# Substitutions in a minibinder for an SCP2 domain-containing protein

The target was an SCP2 domain-containing protein from unclassified Chloroflexota.

Target sequence: MLRAVVSLSIDYLGKLCKGFDLAEEKMAKFPTPQWTQAFMDKLNHDAQYGEIARNWEGDIYLIIDPSGSLSSQVVMYFDLWHGKCRQAYVVDNLDAQKPAFTFKAPYDTMVRVMKGELHVMQALLTRKVHLEGNFTVLMRSVPVVLDFVRCAQEITDSIV

Starting binder sequence: MTLKEQVKEARRTFNDAYYAAHYQWQDGEISEEEYDAKVKQIMRDWAEKMIALLGDGAWADYVQ

A model of the two together, with the target as the first chain:
């Protein structure tokens, strides 16, 4: 029975895998607009993130200040809601949105987090990443933050 | 085990404990009060482990 079910579903599974593998998971260079879109696609298709973040309500800014090889500030917006990212883009004007949380750090600090050299919660607690927003809410949702960072790490092809 | 491996293990232990507690709370298996207590203990255990491995400066900067 199990082998027969698998055989009958091979064409269907092929279509499903094709739809998920190639069109929706992209690798990109952090912190480009292409990276922002790849990350949104990853968040919307990662089953683990979808489950752990299923009750999360709060949009964010990631504010990446110039340091190292990054010569100008990059700001990214992510509309995070119930395990999905409903909108993401590189922001031209900080006043375009009023996010629930803002995470701000120099580029080199963000790179250390992306490489797994600096744990994101250590960065927040030691103020290497500056947080604006409700800290109590964030502390209850640390696993959501950890999984957000994991997804970012998994889609990053290279770092500038 | 090397120091780098012990640090990675401490991070994994912290992450795993936090994930497990969060799922329990999220699924209604424990109350918000019970979850908040678990979080405090998880954070204390991690801080103590990192200080034991890296000294008081572990929270400031341990990236090589």
């Amino acid at each position: 029975m199990l082998r027969a079910v698998v055989s009958l579903s091979i064409d269907y599974l092929g279509k499903l895998c094709k739809g998920f593998d190639l069109a929706e998971e992209k690798m990109a260079k952090f912190p480009t607009p292409q990276w922002t879109q790849a990350f949104m696609d990853k968040l919307n298709h990662d089953a683990q993130y979808g489950e752990i973040a299923r009750n999360w309500e709060g949009d964010i800014y990631l504010i990446i200040d110039p340091s190292g090889s990054l010569s100008s500030q990059v700001v990214m917006y992510f509309d995070l809601w119930h395990g999905k990212c409903r909108q993401a883009y590189v922001v031209d004007n900080l006043d375009a949105q009023k996010p629930a949380f803002t995470f701000k750090a120099p580029y080199d600090t963000m790179v250390r987090v992306m490489k797994g050299e600096l744990h994101v919660m250590q960065a927040l607690l030691t103020r290497k990443v500056h947080l604006e927003g409700n800290f109590t809410v964030l502390m209850r949702s640390v696993p959501v933050v950890l999984d957000f960072v994991r997804c970012a790490q998994e889609i990053t092809d290279s770092i500038v | 085990m090397t120091l780098k491996e012990q640090v990675k293990e401490a991070r994994r232990t912290f992450n795993d404990a936090y994930y497990a507690a969060h799922y329990q709370w999220q699924d209604g298996e424990i109350s918000e009060e019970e979850y908040d207590a678990k979080v405090k203990q998880i954070m204390r255990d991690w801080a103590e482990k990192m200080i034991a491995l890296l000294g008081d400066g572990a929270w400031a900067d341990y990236v090589q």

All structures and binding effects described here, however plausible, were computed rather than measured.

## Design 1: E48A

E48A, in the binder's second helix, ranked about level with the starting design, which remained the current lead. Neither glutamate nor alanine made steady contact with the target, which probably explains the tolerance. Elsewhere, the backbone of binder A60 lost its hydrogen bond to target K128 at no evident cost.

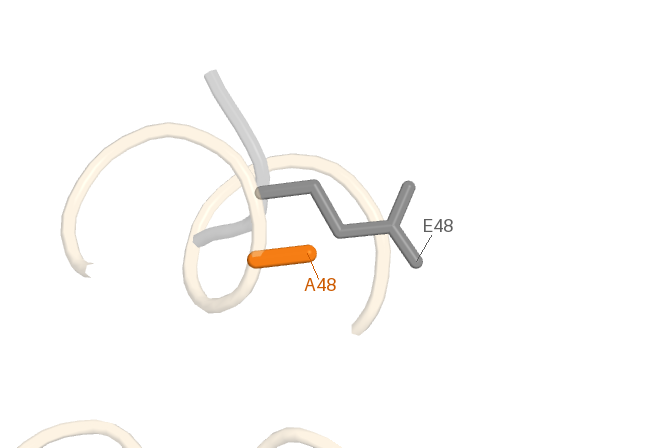
E48A, with no target residue near enough to draw; close-ups show the old side chain in gray, the new one in orange and target residues in blue. In every panel, a dashed line is a polar contact in that particular model; a bond that most other predictions lack is treated as absent in the text.

## Design 2: Q26E and D36E

With Q26E in the first helix and D36E in the second, predicted affinity decreased, and the pair was dropped. Binder Q26 had hydrogen-bonded to target R54 and the backbone of target E51 and I52. Glutamate traded these bonds for a salt bridge to R54, while bringing its negative charge close to E51. Binder D27 also lost its own bridge to R54. Because D36E preserved the salt bridge to target R140, position 26 was the likelier cause, though it was not tested alone.

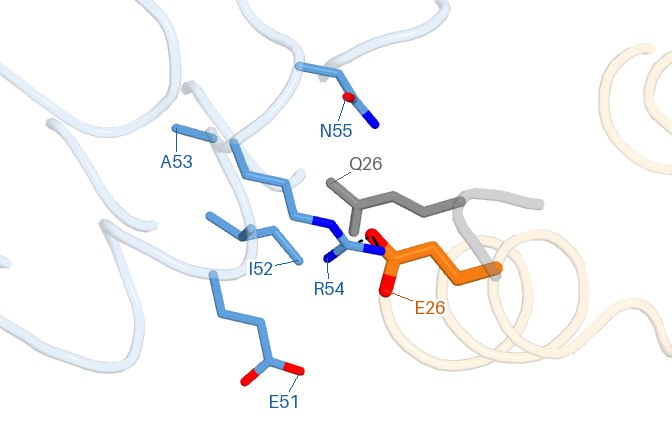
Q26E beside target E51, I52 and R54.

## Design 3: R11E and F14Y

The first-helix substitutions R11E and F14Y scored below the current lead and were not kept. Glutamate still lay against target H119 but lacked the arginine's hydrogen bonds to the backbone of target G116 and E117. Binder F14 had packed against target H119 and M121, whereas tyrosine found no steady contact. Its added hydroxyl may have suited that snug site poorly, but the two effects could not be separated.

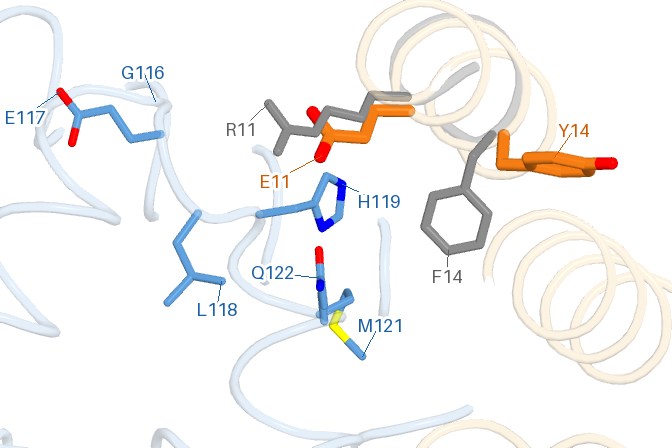
R11E and F14Y near target G116, E117, H119 and M121.

## Design 4: N15I and A60H

Combining N15I in the first helix with A60H in the third was inferior by the score, so the current lead stood. Binder N15 had hydrogen-bonded to target H119 and touched target L146. Isoleucine touched both, but its hydrocarbon side chain could not form the bond. Binder F14 and W46 also lost contact with H119, suggesting a wider disturbance there. H60 lacked alanine's backbone bond to target K128, a loss that had been tolerated in design 1.

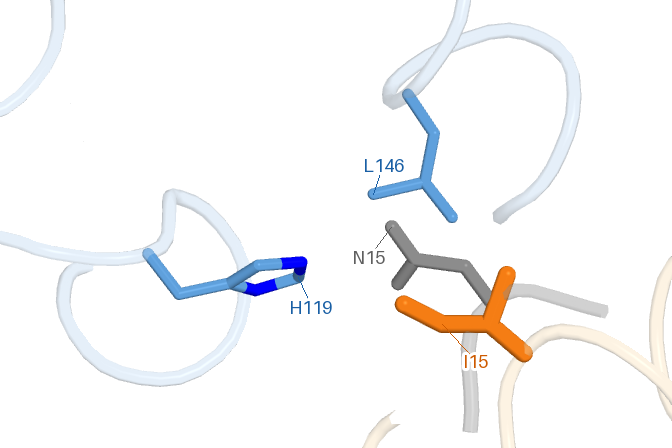
N15I with target H119 and L146.

## Design 5: F14W and Y18W

F14W and Y18W, both in the first helix, ranked far worse than the current lead and were discarded. Binder W14 retained the contacts with target H119 and M121 and reached target V142. W18 packed against target M139, V142 and P143, without the tyrosine's hydrogen bond to the M139 backbone. The contacts alone did not explain so large a drop, although two bulky rings a helical turn apart may have crowded the site.

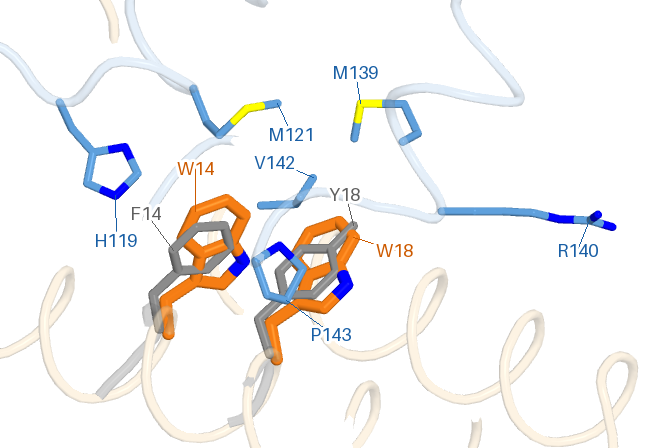
F14W and Y18W among target H119, M121, M139, V142 and P143.

## Design 6: Y18M and L54E

Predicted affinity increased with Y18M in the first helix and L54E in the second, and this design became the current lead. Methionine gave up the bond to the target M139 backbone and the contact with target P143, settling against target V142 and L146. Binder F14 now reached V142 too. Binder L54 had made no steady contact, but glutamate hydrogen-bonded to target Q122. A flexible nonpolar chain on a hydrophobic patch and a new polar bond could each have helped.

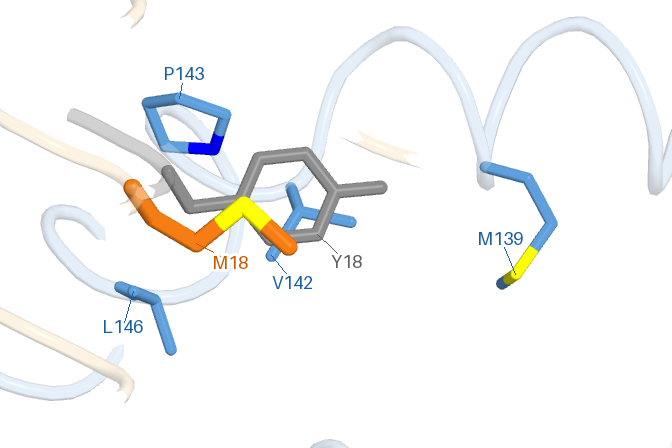
Y18M with target M139, V142, P143 and L146.

## Design 7: E54K

E54K ranked lower than the current lead, so the binder kept E54. Lysine did not reproduce the hydrogen bond to target Q122, and binder W59 lost contact with target T126. This single substitution suggested that an acceptor for the glutamine's amide was useful here, since neither lysine nor the original leucine could provide one.

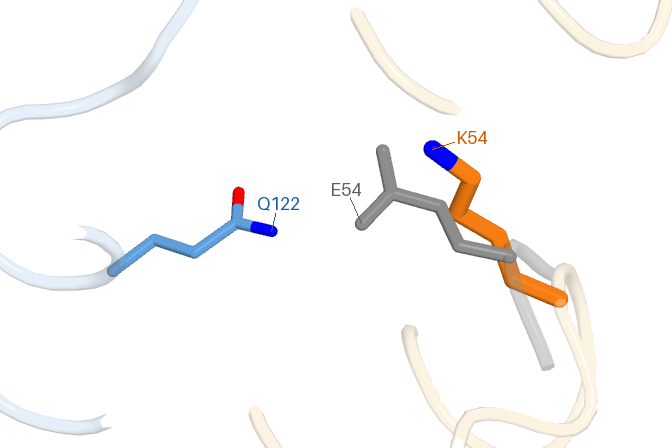
E54K next to target Q122.

## Design 8: R11D and H22F

R11D with H22F, both in the first helix, was superior by the score and took over as the current lead. Aspartate stayed against target H119 but lost the arginine's bonds to the target backbone. Phenylalanine covered target I52 and P143 as histidine had, and its nonpolar ring plausibly matched them better. Binder Y19 also regained packing with target P143 and L146 that it had lost in design 6. This pairing alone could not show which substitution mattered.

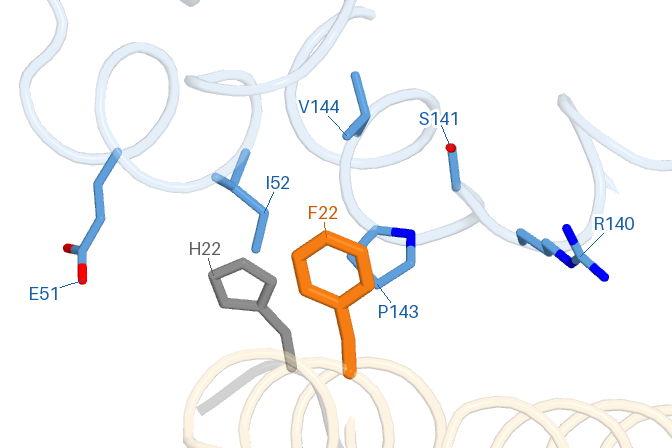
H22F beside target I52 and P143.

## Design 9: E32F and Y62L

E32F in the second helix and Y62L in the third scored below the current lead, and neither was retained. Phenylalanine still lay against target R140 but could not replace the glutamate's salt bridge, and binder D36 lost its bridge to R140 as well. Leucine preserved the tyrosine's contact with target L125, although binder W59 slipped off target T126. Lost charge pairing was a reasonable, if unproven, explanation.

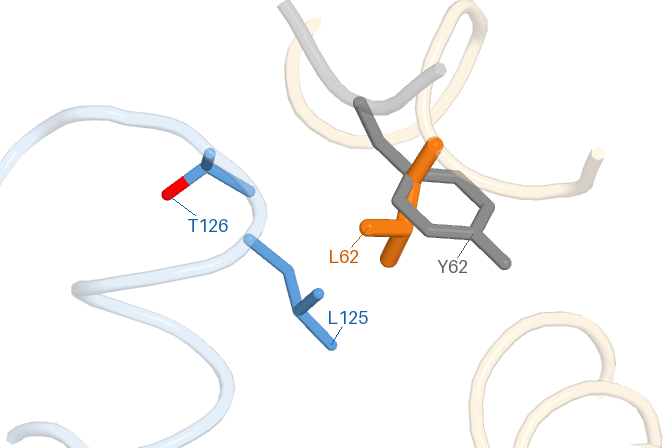
Y62L near target L125 and T126.

## Design 10: M43V

M43V, in the second helix, ranked higher and became the current lead. Methionine had only grazed target M121, L125, M139 and V142, and valine just brushed L125 and M139. The gains appeared elsewhere: binder W46 reached target L125, binder W25 returned to target R140, and binder Y23 hydrogen-bonded to target Q48. The smaller side chain may have let the surrounding residues settle more closely.

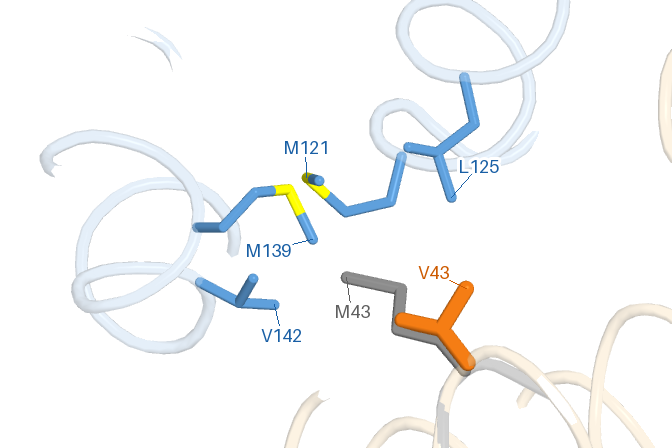
M43V facing target M121, L125, M139 and V142.

## Design 11: Y19F

Y19F left predicted affinity essentially unchanged, and the current lead kept its tyrosine. This first-helix ring packed against target I52, P143, L146 and D147 in both forms. Removing the hydroxyl cost the hydrogen bond to D147, and binder Y23 lost its bond to target Q48. Ring packing therefore seemed more important than either bond.

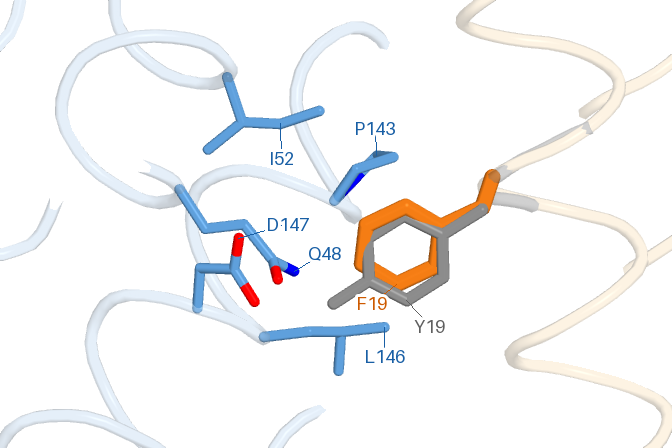
Y19F with target I52, P143, L146 and D147.

## Design 12: F22Y and W25Y

The first-helix pair F22Y and W25Y scored on a par with the current lead and was not adopted. Binder Y22 kept the packing on target I52 and P143 and added a hydrogen bond to the I52 backbone. Binder Y25 lost the tryptophan's contact with target R140. Either both changes mattered little or they offset each other.

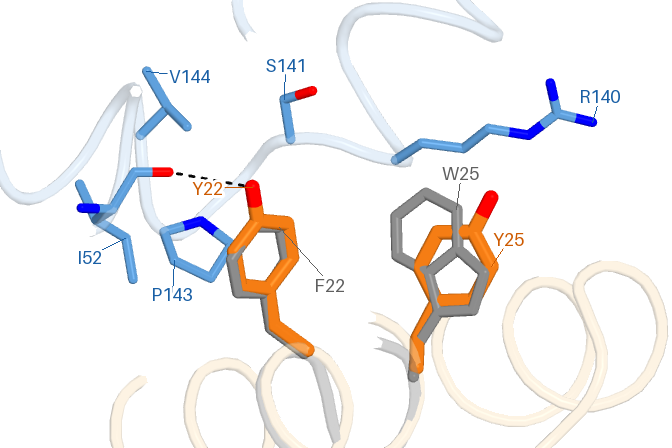
F22Y and W25Y near target I52, R140 and P143.

## Design 13: E32R and W59Q

With E32R in the second helix and W59Q in the third, the design ranked worse, leaving the current lead in place. Arginine replaced a salt bridge to target R140 with a like charge close to it. Binder W59 had spread across target Q122, L125 and T126, but the smaller, polar glutamine held no steady contact. Binder W25 and W46 also lost packing on R140 and L125, respectively. Both repulsion and lost surface coverage could have contributed.

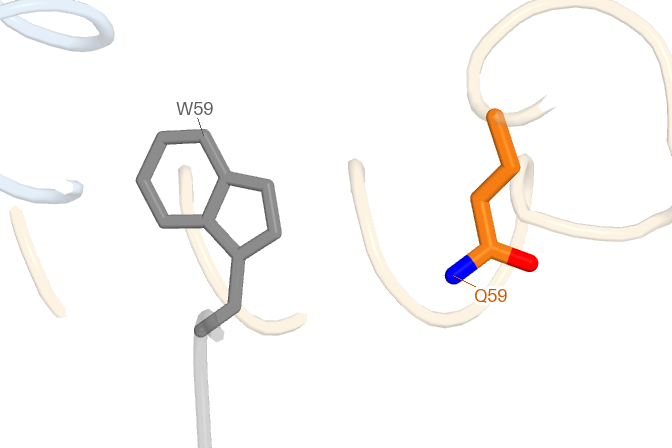
W59Q, with the previous binder laid onto the new pose and no target residue close enough to draw.

## Design 14: D11R and W25Y

D11R with W25Y ranked about the same as the current lead and was set aside. The restored arginine touched target H119 and hydrogen-bonded to the backbone of target E117, while binder K8 lost its bond to target G116. Binder Y25 again missed target R140. Tolerance of this charge reversal hinted that H22F, more than R11D, had driven the gain in design 8, though W25Y blurred the comparison.

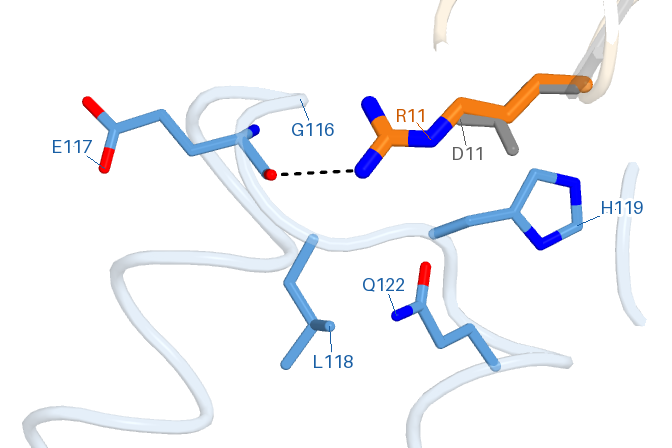
D11R beside target G116, E117 and H119.

## Design 15: E54K and W59F

Predicted affinity decreased with E54K and W59F, and both were rejected. Binder K54 only skimmed target Q122, where glutamate had formed a hydrogen bond. F59 maintained the tryptophan's contacts with target Q122, L125 and T126, although binder W46 no longer reached L125. Since E54K had already ranked lower alone, this result gave no clear verdict on phenylalanine.

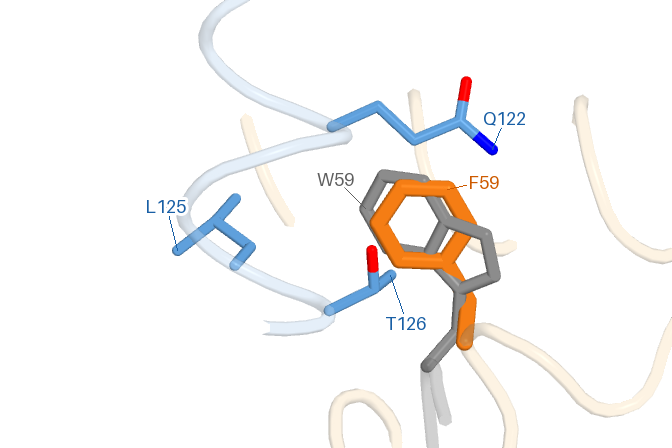
W59F against target Q122, L125 and T126.

## Design 16: Q26M

Q26M was roughly equal by the score, so the current lead was unchanged. Binder Q26 had by then been hydrogen-bonded to target N55, and methionine made only glancing contact with target R54 and N55. That bond appeared dispensable, consistent with design 2 having suffered from an added charge more than from losing glutamine.

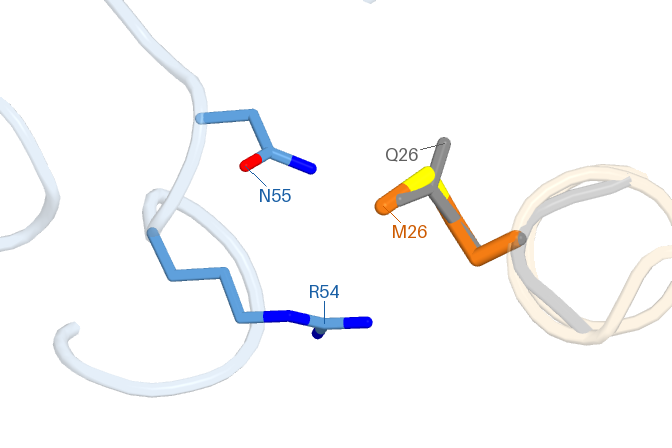
Q26M near target R54 and N55.

## Design 17: N15L

N15L scored far below the current lead and was not carried forward. Leucine still touched target L146 but lost the asparagine's hydrogen bond to target H119. Binder Y19 also separated from target D147, and binder K8 lost its bond to the target G116 backbone. Together with the isoleucine in design 4, this suggested that the small polar asparagine helped position the first helix in a way these hydrophobic residues could not.

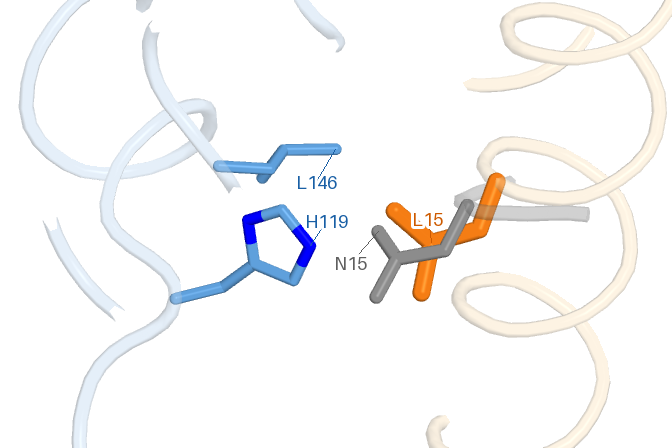
N15L with target H119 and L146.

## The final design and what the predictions favored

Design 10 was the best overall, carrying R11D, Y18M, H22F, M43V and L54E. It ranked far better than the start, and its interface was predicted with confidence.

Final binder sequence: MTLKEQVKEADRTFNDAMYAAFYQWQDGEISEEEYDAKVKQIVRDWAEKMIALEGDGAWADYVQ

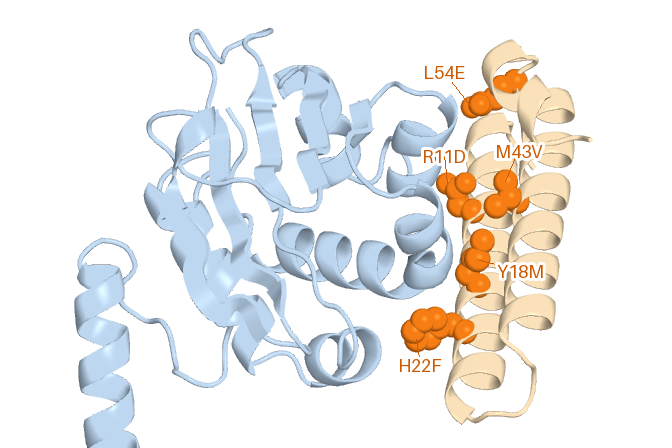
The final complex, with the target in pale blue, the binder in pale orange and side chains that differ from the start as orange spheres.

The predictions favored a largely nonpolar face on the binder's first helix. Binder F14 covered target H119, M121 and V142, and binder M18 lay on V142. Aromatic rings at binder positions 19 and 22 met target I52 and P143, with phenylalanine or tyrosine tolerated at each. From the other helices, binder W46, W59 and Y62 gathered around target L125, with the tryptophans also touching Q122. Valine was preferred to methionine at binder position 43.

Among polar contacts, the clearest support was for binder N15 bonding to target H119 and binder E54 bonding to target Q122. Acidic residues at binder positions 32 and 36, paired with target R140, were also favored, though only on evidence from combined substitutions. Binder positions 11, 25 and 48 appeared more permissive, as did position 26 toward a neutral replacement.

The predictions argued most strongly against a hydrophobic replacement for binder N15 and against tryptophans at 14 and 18 together, and plainly against lysine at 54. More tentatively, they favored avoiding tyrosine at binder position 14, glutamine at 59, a negative charge beside target E51 and a positive charge beside target R140.